Client: The target is a response regulator from Chloroflexota bacterium, possibly just one domain of it: MRQRAHLPPDPGTPHLVKYILIAEDDADVAELLREVLSEHLDVATENVANGALVMDSLVARRPDLLILDIEMPGLSGLDVFDLMRNDRHWQGVPILFLTALPEKAPTANAPAGVHEIIAKPFDINSLLATVDRLMAGNRRPEIAA

The starting minibinder is: MEEFTEQEERAIIALVKFAKLRNIKFSENQNLDPEYLLKSEEGLKLGLKILKEFREYFAELLAKQ

Backbone model:
């Protein structure tokens, strides 16, 4: 096989393949996440290493899941979370905090969106189970505007 | 208008950080100092107006996709 089932992001048609945005400034962690998710799930992934650039990526393509570190240059993951939960376009996006600082993550879910928390270092099976749960609960809304 | 939610206050702080990092101006005569925005009724009302402008800013960018 020349290419594995990692599908490139498609800016025009995310409804056919699920899209996971990874906000992580550690390149080794981002690569591990991409490899593990691509091997287990039929998903497109992108990574962004700066919290302020996450907002640009959200505009370009709404993710089905955001994996979000708290400690990043620019905006923290908490800042990104607060901006997303205050905007109709992103308030319902499931968020997985993947972080060395799990106690800083919000403990209460917002009415329109859910989040979960995994501490670094993480267990791959726990990550996949959590991603599966978050992705199964987030059916893409049919009635987008 | 009685009180603003903790979520709204945190969003205002995050927005001010974002706007400063990106050199984005929302409403040209508005004060983006978090202490002003969060310490008075007038400042919080301005902060909420800025949050609405922020939502409109992203809505316009999304409409151009």
């Amino acid at each position: 096989m020349r290419q594995r089932a990692h599908l490139p992001p498609d800016p025009g048609t995310p409804h056919l393949v699920k899209y996971i945005l990874i906000a992580e400034d550690d390149a080794d962690v981002a690569e591990l996440l991409r490899e593990v998710l691509s091997e287990h799930l039929d998903v497109a992934t992108e990574n962004v290493a700066n919290g302020a650039l996450v907002m640009d990526s959200l505009v370009a393509r709404r993710p089905d899941l955001l994996i979000l570190d708290i400690e990043m240059p620019g905006l923290s993951g908490l800042d990104v979370f607060d901006l997303m939960r205050n905007d109709r376009h992103w308030q319902g996006v499931p968020i997985l905090f993947l972080t060395a600082l799990p106690e800083k993550a919000p403990t209460a879910n917002a009415p329109a969106g859910v989040h979960e928390i995994i501490a670094k270092p993480f267990d791959i099976n726990s990550l996949l189970a959590t991603v599966d749960r978050l992705m199964a609960g987030n059916r893409r809304p049919e009635i987008a505007a | 208008m009685e009180e603003f939610t903790e979520q709204e206050e945190r969003a205002i702080i995050a927005l001010v950080k974002f706007a400063k990092l990106r050199n984005i101006k929302f409403s040209e005569n508005q004060n983006l100092d978090p202490e002003y925005l969060l310490k008075s009724e007038e400042g919080l009302k301005l902060g909420l107006k800025i949050l609405k402008e922020f939502r409109e800013y992203f809505a316009e960018l999304l409409a151009k996709q």

Consultant: Every structure and binding outcome here comes from prediction, and none from measurement.

Client: What happens with F18L and L51Y in the binder? F18, on helix 1, rests against the target's M55 and L75, while L51, on helix 3, grazes target N86.

Consultant: Computed binding goes down sharply, with no reliable pose. Leucine may underfill the hydrophobic patch, or tyrosine may crowd N86. The starting design remains the running best.

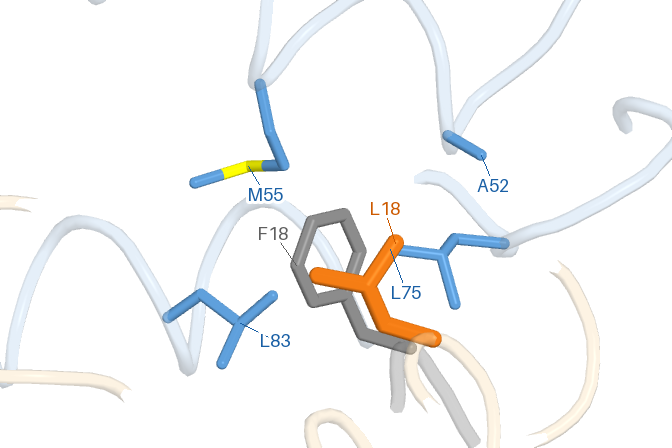
F18L near target M55 and L75, with the old side chain gray, the new one orange and target residues blue. The close-ups each come from a single predicted structure, whose polar contacts are dashed; a bond that most other predictions lack is treated as absent in the text.

Client: How about F58S with Q65L? F58, on helix 3, contacts target M55, V59 and W90; the terminal Q65 brushes target V59 and A60.

Consultant: The predicted effect is negative. S58 hydrogen-bonds to target D87 and L65 settles against V59 and A60, but these probably cannot replace the ring's hydrophobic packing.

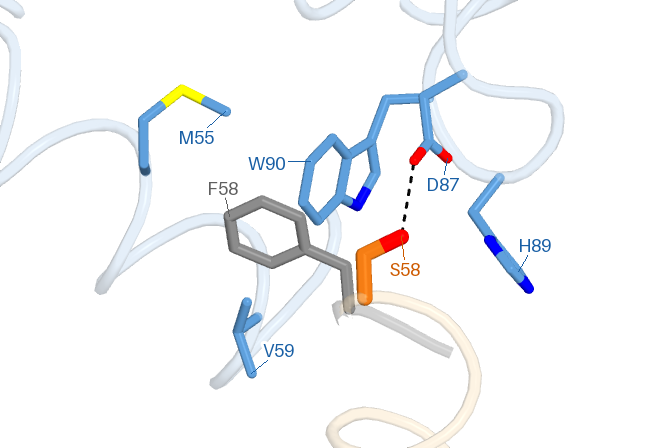
F58S beside target M55, V59, D87 and W90.

Client: And Q7E with L62E? Q7 lightly touches target D82, R85 and N86; L62, on helix 3, lies against target V59, H89 and W90.

Consultant: Computed binding drops steeply, leaving no trustworthy pose. Both mutations add negative charge, plausibly unwelcome near D82 and costly to bury against V59 and W90.

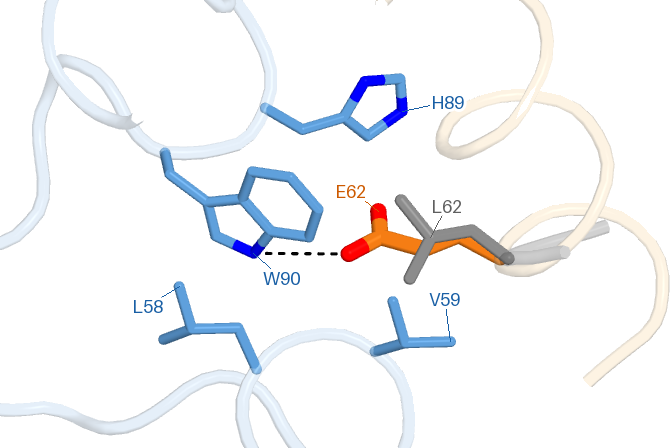
L62E beside target V59, H89 and W90.

Client: What about R55T and L62A? The binder's R55, on helix 3, hydrogen-bonds to target N86, including its backbone, and L62 covers target V59, H89 and W90.

Consultant: Here the predicted effect is negative. T55 only skims target N86, D87 and H89, and A62 hardly reaches V59. Binder L51 gains packing on N86, apparently too little to offset the shortened side chains.

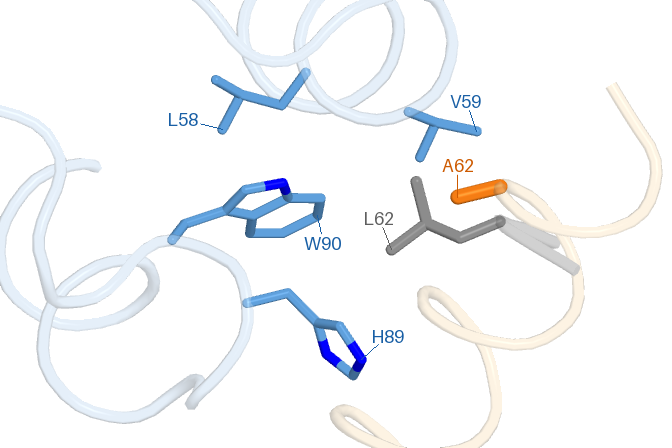
L62A near target V59, H89 and W90.

Client: Take E8A, A11N, K17Q and L62F. On helix 1, E8 grazes target N86, A11 rests on it, and K17 forms a salt bridge with target D79. L62 sits against target V59, H89 and W90.

Consultant: The predicted effect is strongly negative, and no dependable pose emerges. Losing the salt bridge or crowding position 62 could be responsible, but the mutations can't be separated.

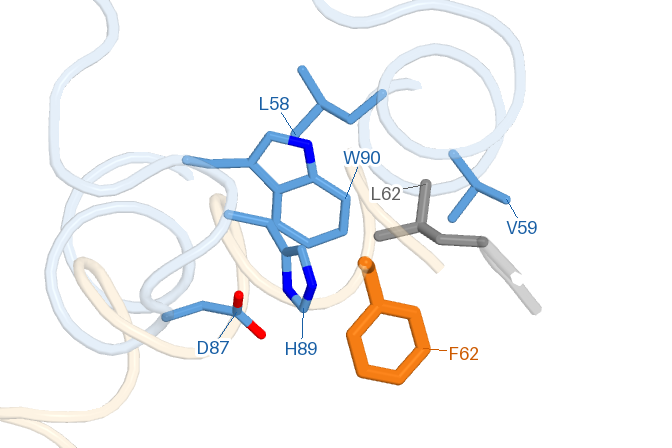
L62F laid onto the earlier design's pose, near target V59, H89 and W90.

Client: What do L21I and L62I do? L21, on helix 1, meets the target's loop residues G74 and L75; L62 meets its V59, H89 and W90.

Consultant: Computed binding goes up by a large margin, making this mutant the running best. I21 keeps its partners and adds target A52, while I62 keeps the same contacts. Isoleucine is just as hydrophobic but branches nearer the backbone, which may fit better at one or both sites.

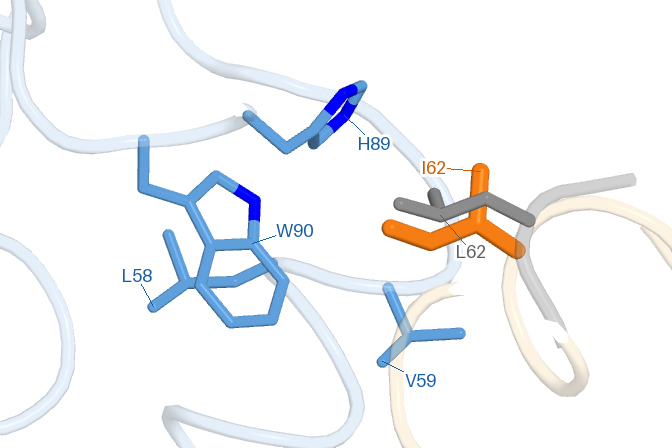
L62I against target V59, H89 and W90.

Client: What about R10N and F58N? R10, on helix 1, packs and pairs its charge with target D82; F58 covers target M55, V59 and W90.

Consultant: Computed binding falls a long way, with no convincing pose. The mutant probably suffers from giving up both a salt bridge and a large hydrophobic side chain.

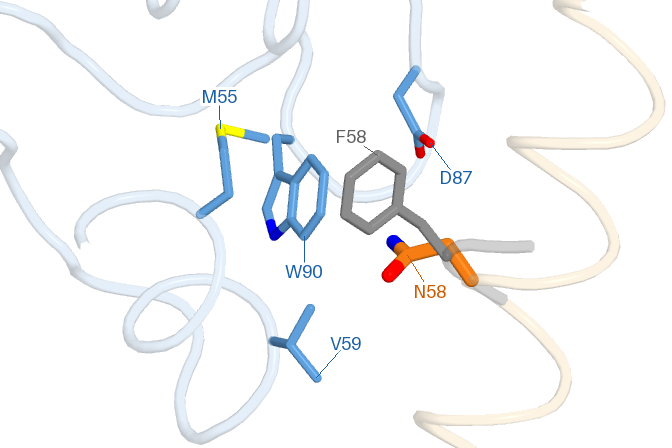
F58N laid onto the earlier design's pose, near target M55, V59 and W90.

Client: Consider A11K, L15A, F18Y and F54M. A11 touches target N86, F18 lies on target M55 and L75, and target L83 is grazed by L15 and packed by F54.

Consultant: The predicted effect is positive, so all four enter the running best. K11 stretches along target D82, R85 and N86, and Y18 adds target A52 and L83, which A15 and M54 only brush. Binder L51 gains packing and a backbone hydrogen bond to N86. Binder R55 trades its bond to N86's backbone for packing, and R10 loses its packing on D82. Wider coverage by K11 and Y18 may explain the gain, though neither is isolated.

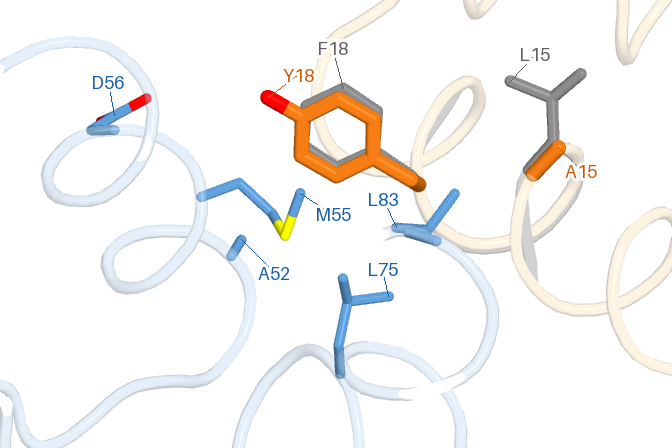
F18Y and L15A near target A52, M55, L75 and L83.

Client: And A15R with R55Y? A15 scarcely touches target L83, while R55 leans on target N86 and hydrogen-bonds to it.

Consultant: A large drop in computed binding follows. R15 reaches L83 and the backbone of N86, while Y55 shifts to target D87 and H89. Despite some gains elsewhere, binder K11 loses target D82 and R85, and Y18 loses L83. The new bulk may dislodge its neighbors.

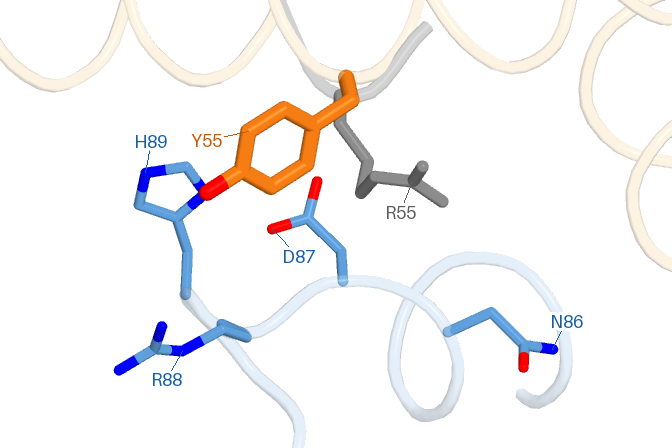
R55Y near target N86, D87 and H89.

Client: How do I21N and F58K fare? I21 contacts target A52, G74 and L75; F58 contacts target M55, V59 and W90.

Consultant: The predicted effect is heavily negative, without a credible pose. Polar groups replace hydrophobic ones on both binding helices, and burying them likely costs too much.

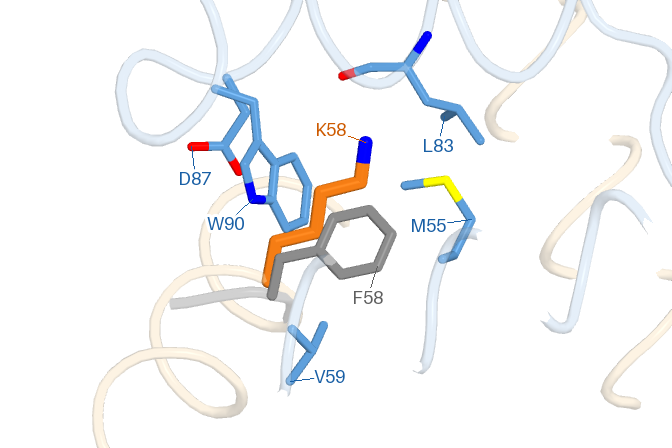
F58K laid onto the earlier design's pose, near target M55, V59 and W90.

Client: What about F58L and Q65I? F58 spans target M55, V59 and W90, and Q65 now rests on target V59 and A60.

Consultant: Computed binding goes down. L58 retains only W90, I65 only A60, and binder L61 loses V59. Hydrophobicity alone seems insufficient; the ring's breadth may matter too.

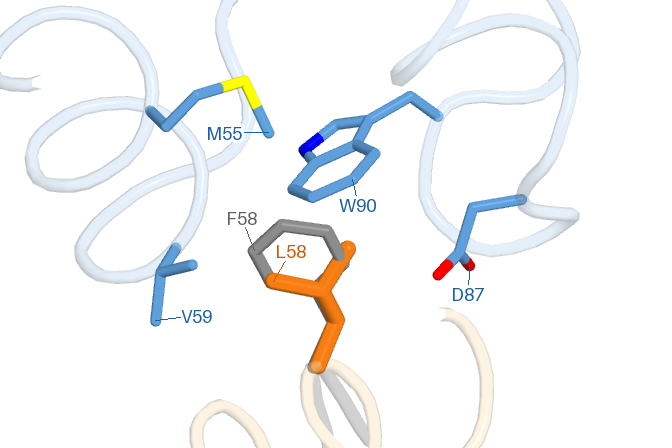
F58L beside target M55, V59 and W90.

Client: And R55L with I62K? R55 holds target N86, and I62 sits against target V59, H89 and W90.

Consultant: That has a large negative predicted effect. K62 keeps those partners and adds a salt bridge to target D87, but L55 moves to D87 too, binder L51 lets go of N86, and K11 loses target R85. The weakened hold around N86 may outweigh the new charge pair.

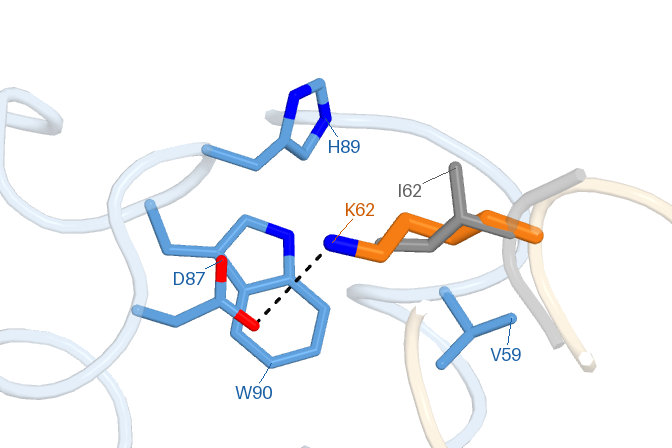
I62K beside target V59, D87, H89 and W90.

Client: What happens with R10Q and L51A? R10 forms a salt bridge with target D82; L51 meets target N86 through packing and a backbone hydrogen bond.

Consultant: Down goes computed binding. Q10 hardly touches D82, and A51 keeps the backbone bond but not the packing. Either loss could account for it.

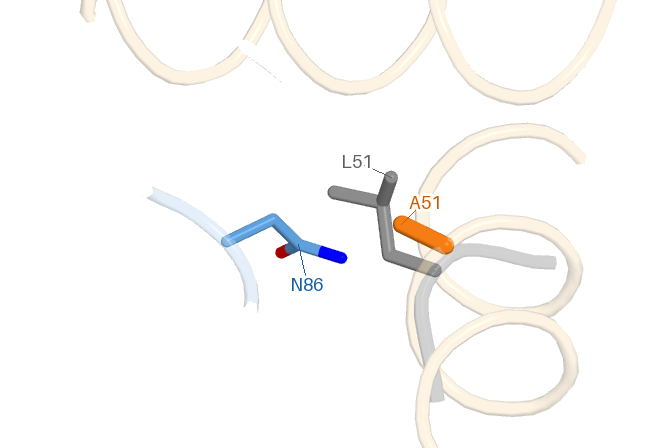
L51A beside target N86.

Client: How about K11R and I62L? K11 runs along target D82, R85 and N86; I62 touches target V59, H89 and W90.

Consultant: The predicted effect is neutral, so the running best stands. Both keep their partners, R11 adds a hydrogen bond to R85's backbone, and binder Q65 loses target A60. Since leucine appears acceptable at 62, I21 may have driven the earlier gain from the isoleucine pair, unless effects cancel here.

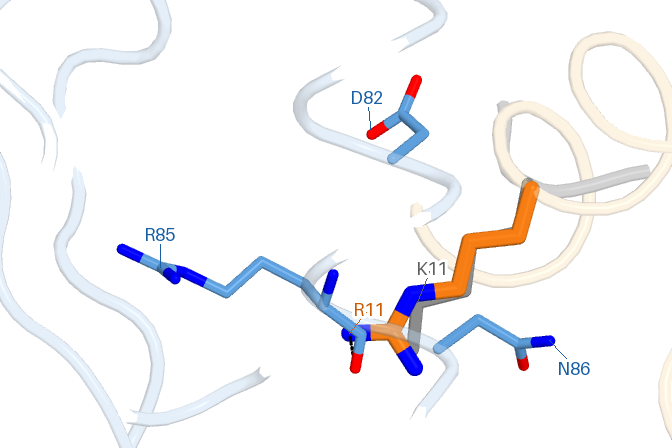
K11R beside target D82, R85 and N86.

Client: And K11R with K17R? K11 has those same partners, while K17 packs and pairs its charge with target D79.

Consultant: Computed binding is essentially unchanged, and neither mutation is kept. R11 again bonds to target R85's backbone, R17 keeps the salt bridge without the packing, and binder L51 loses its bond to target N86. Either long, positive side chain seems to suit these acidic neighbors.

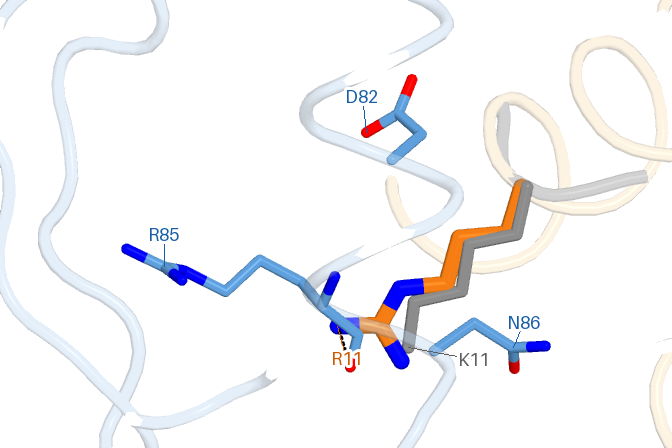
K11R near target D82, R85 and N86.

Client: Consider L51V, M54F, F58W and I62M, all on helix 3. On the target, L51 holds N86, M54 grazes L83, F58 covers M55, V59 and W90, and I62 covers V59, H89 and W90.

Consultant: Computed binding goes far down. W58 and M62 keep their partners and F54 packs against L83, but V51 loses steady contact. Binder K11, Y18 and R22 lose contacts with target R85, L83 and A52, respectively. Perhaps the larger rings shift helix 1.

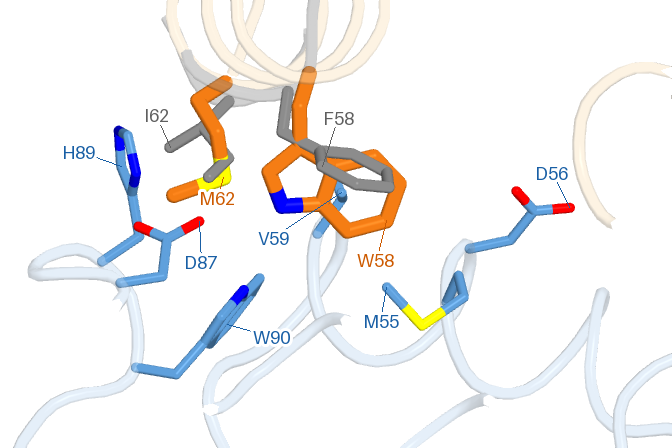
F58W and I62M near target M55, V59, H89 and W90.

Client: What about E9K, K11A, I21E and I62A? E9 has no lasting contact. On the target, K11 touches D82, R85 and N86; I21 touches A52, G74 and L75; and I62 touches V59, H89 and W90.

Consultant: The predicted effect is negative and large. K9 remains uninvolved, A11 keeps only N86, E21 loses L75, and A62 just brushes V59. Binder Y18 gains a hydrogen bond to target D56 but loses L83. Reduced packing across both helices is the likely cause.

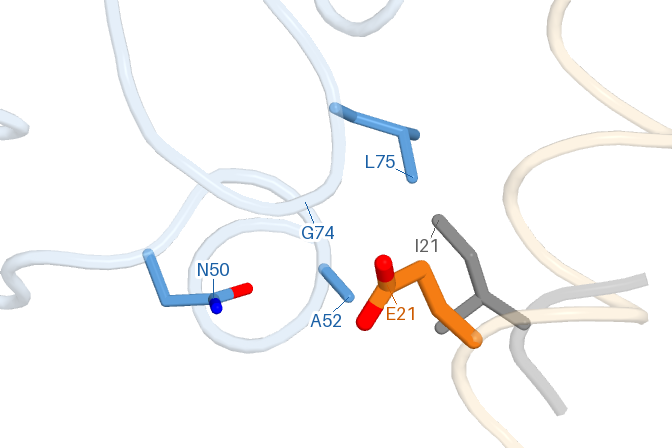
I21E near target A52, G74 and L75.

Client: And K11A, I21P, E35D and I62E? E35, on helix 2, has no stable contact. K11 lies along target D82, R85 and N86, I21 by the target's G74–L75 loop, and I62 on target V59, H89 and W90.

Consultant: Computed binding declines sharply. A11 retains D82 and N86, P21 and D35 make no steady contact, and E62 keeps only H89. Hydrophobic packing is lost at both 21 and 62, which probably matters most.

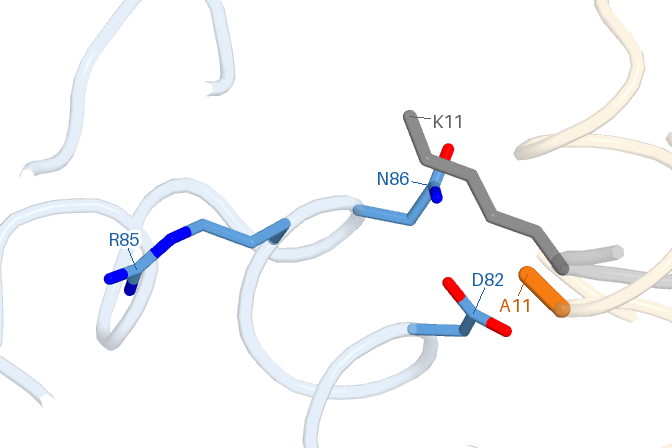
K11A near target D82, R85 and N86.

Client: What do L44K and R55P do? L44, on helix 3, has no steady target contact; R55 packs against target N86 and hydrogen-bonds to it.

Consultant: Computed binding goes up, and this mutant becomes the running best. K44 stays off the interface, and P55 still rests on N86, without the hydrogen bond. Binder K11, Y18 and L51 lose packing on target R85, A52 and N86, respectively. The contacts don't explain the gain, and either mutation could be responsible.

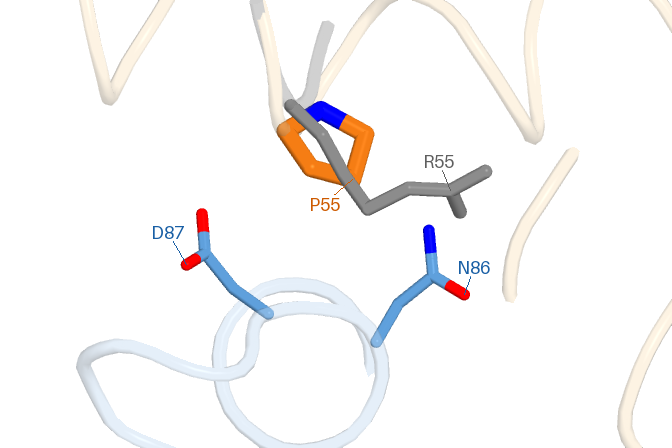
R55P beside target N86 and D87.

Client: Which design is best overall?

Consultant: That one, with computed binding far above the start and a confidently predicted interface. It carries A11K, L15A, F18Y, L21I, L44K, F54M, R55P and L62I: MEEFTEQEERKIIAAVKYAKIRNIKFSENQNLDPEYLLKSEEGKKLGLKILKEMPEYFAELIAKQ

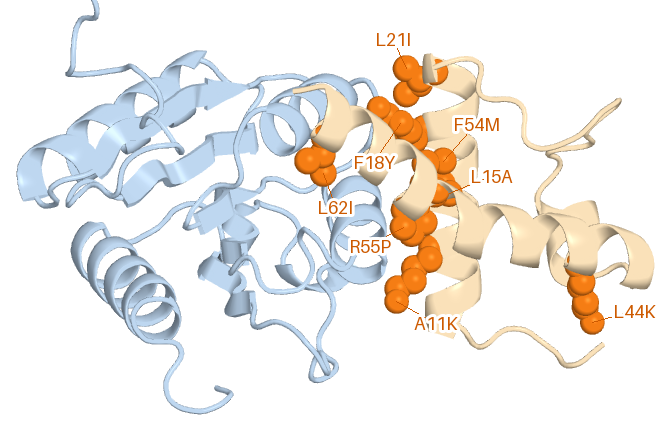
The final complex, target pale blue and binder pale orange, with side chains that differ from the start as orange spheres.

Client: So what does this target want from a binder?

Consultant: The predictions favor hydrophobic packing from helices 1 and 3, bordered by positive charge. On binder helix 1, that means an aromatic at 18 over target M55, L75 and L83, isoleucine at 21 by target A52, G74 and L75, and small residues at 14 and 15. Binder R10, K17 and R22 pair with target D82, D79 and D56, while lysine or arginine suits 11.

On helix 3, they favor phenylalanine at 58 against target M55 and W90, L61 against target V59, and isoleucine or leucine at 62 against target V59, H89 and W90. Binder L51 and either proline or arginine at 55 hold target N86.

They disfavor polar or shortened side chains at binder positions 21, 58 and 62, extra bulk at 15, 58 and 62, and removing the salt bridges. Because the mutations came in combinations, each of these preferences remains an inference.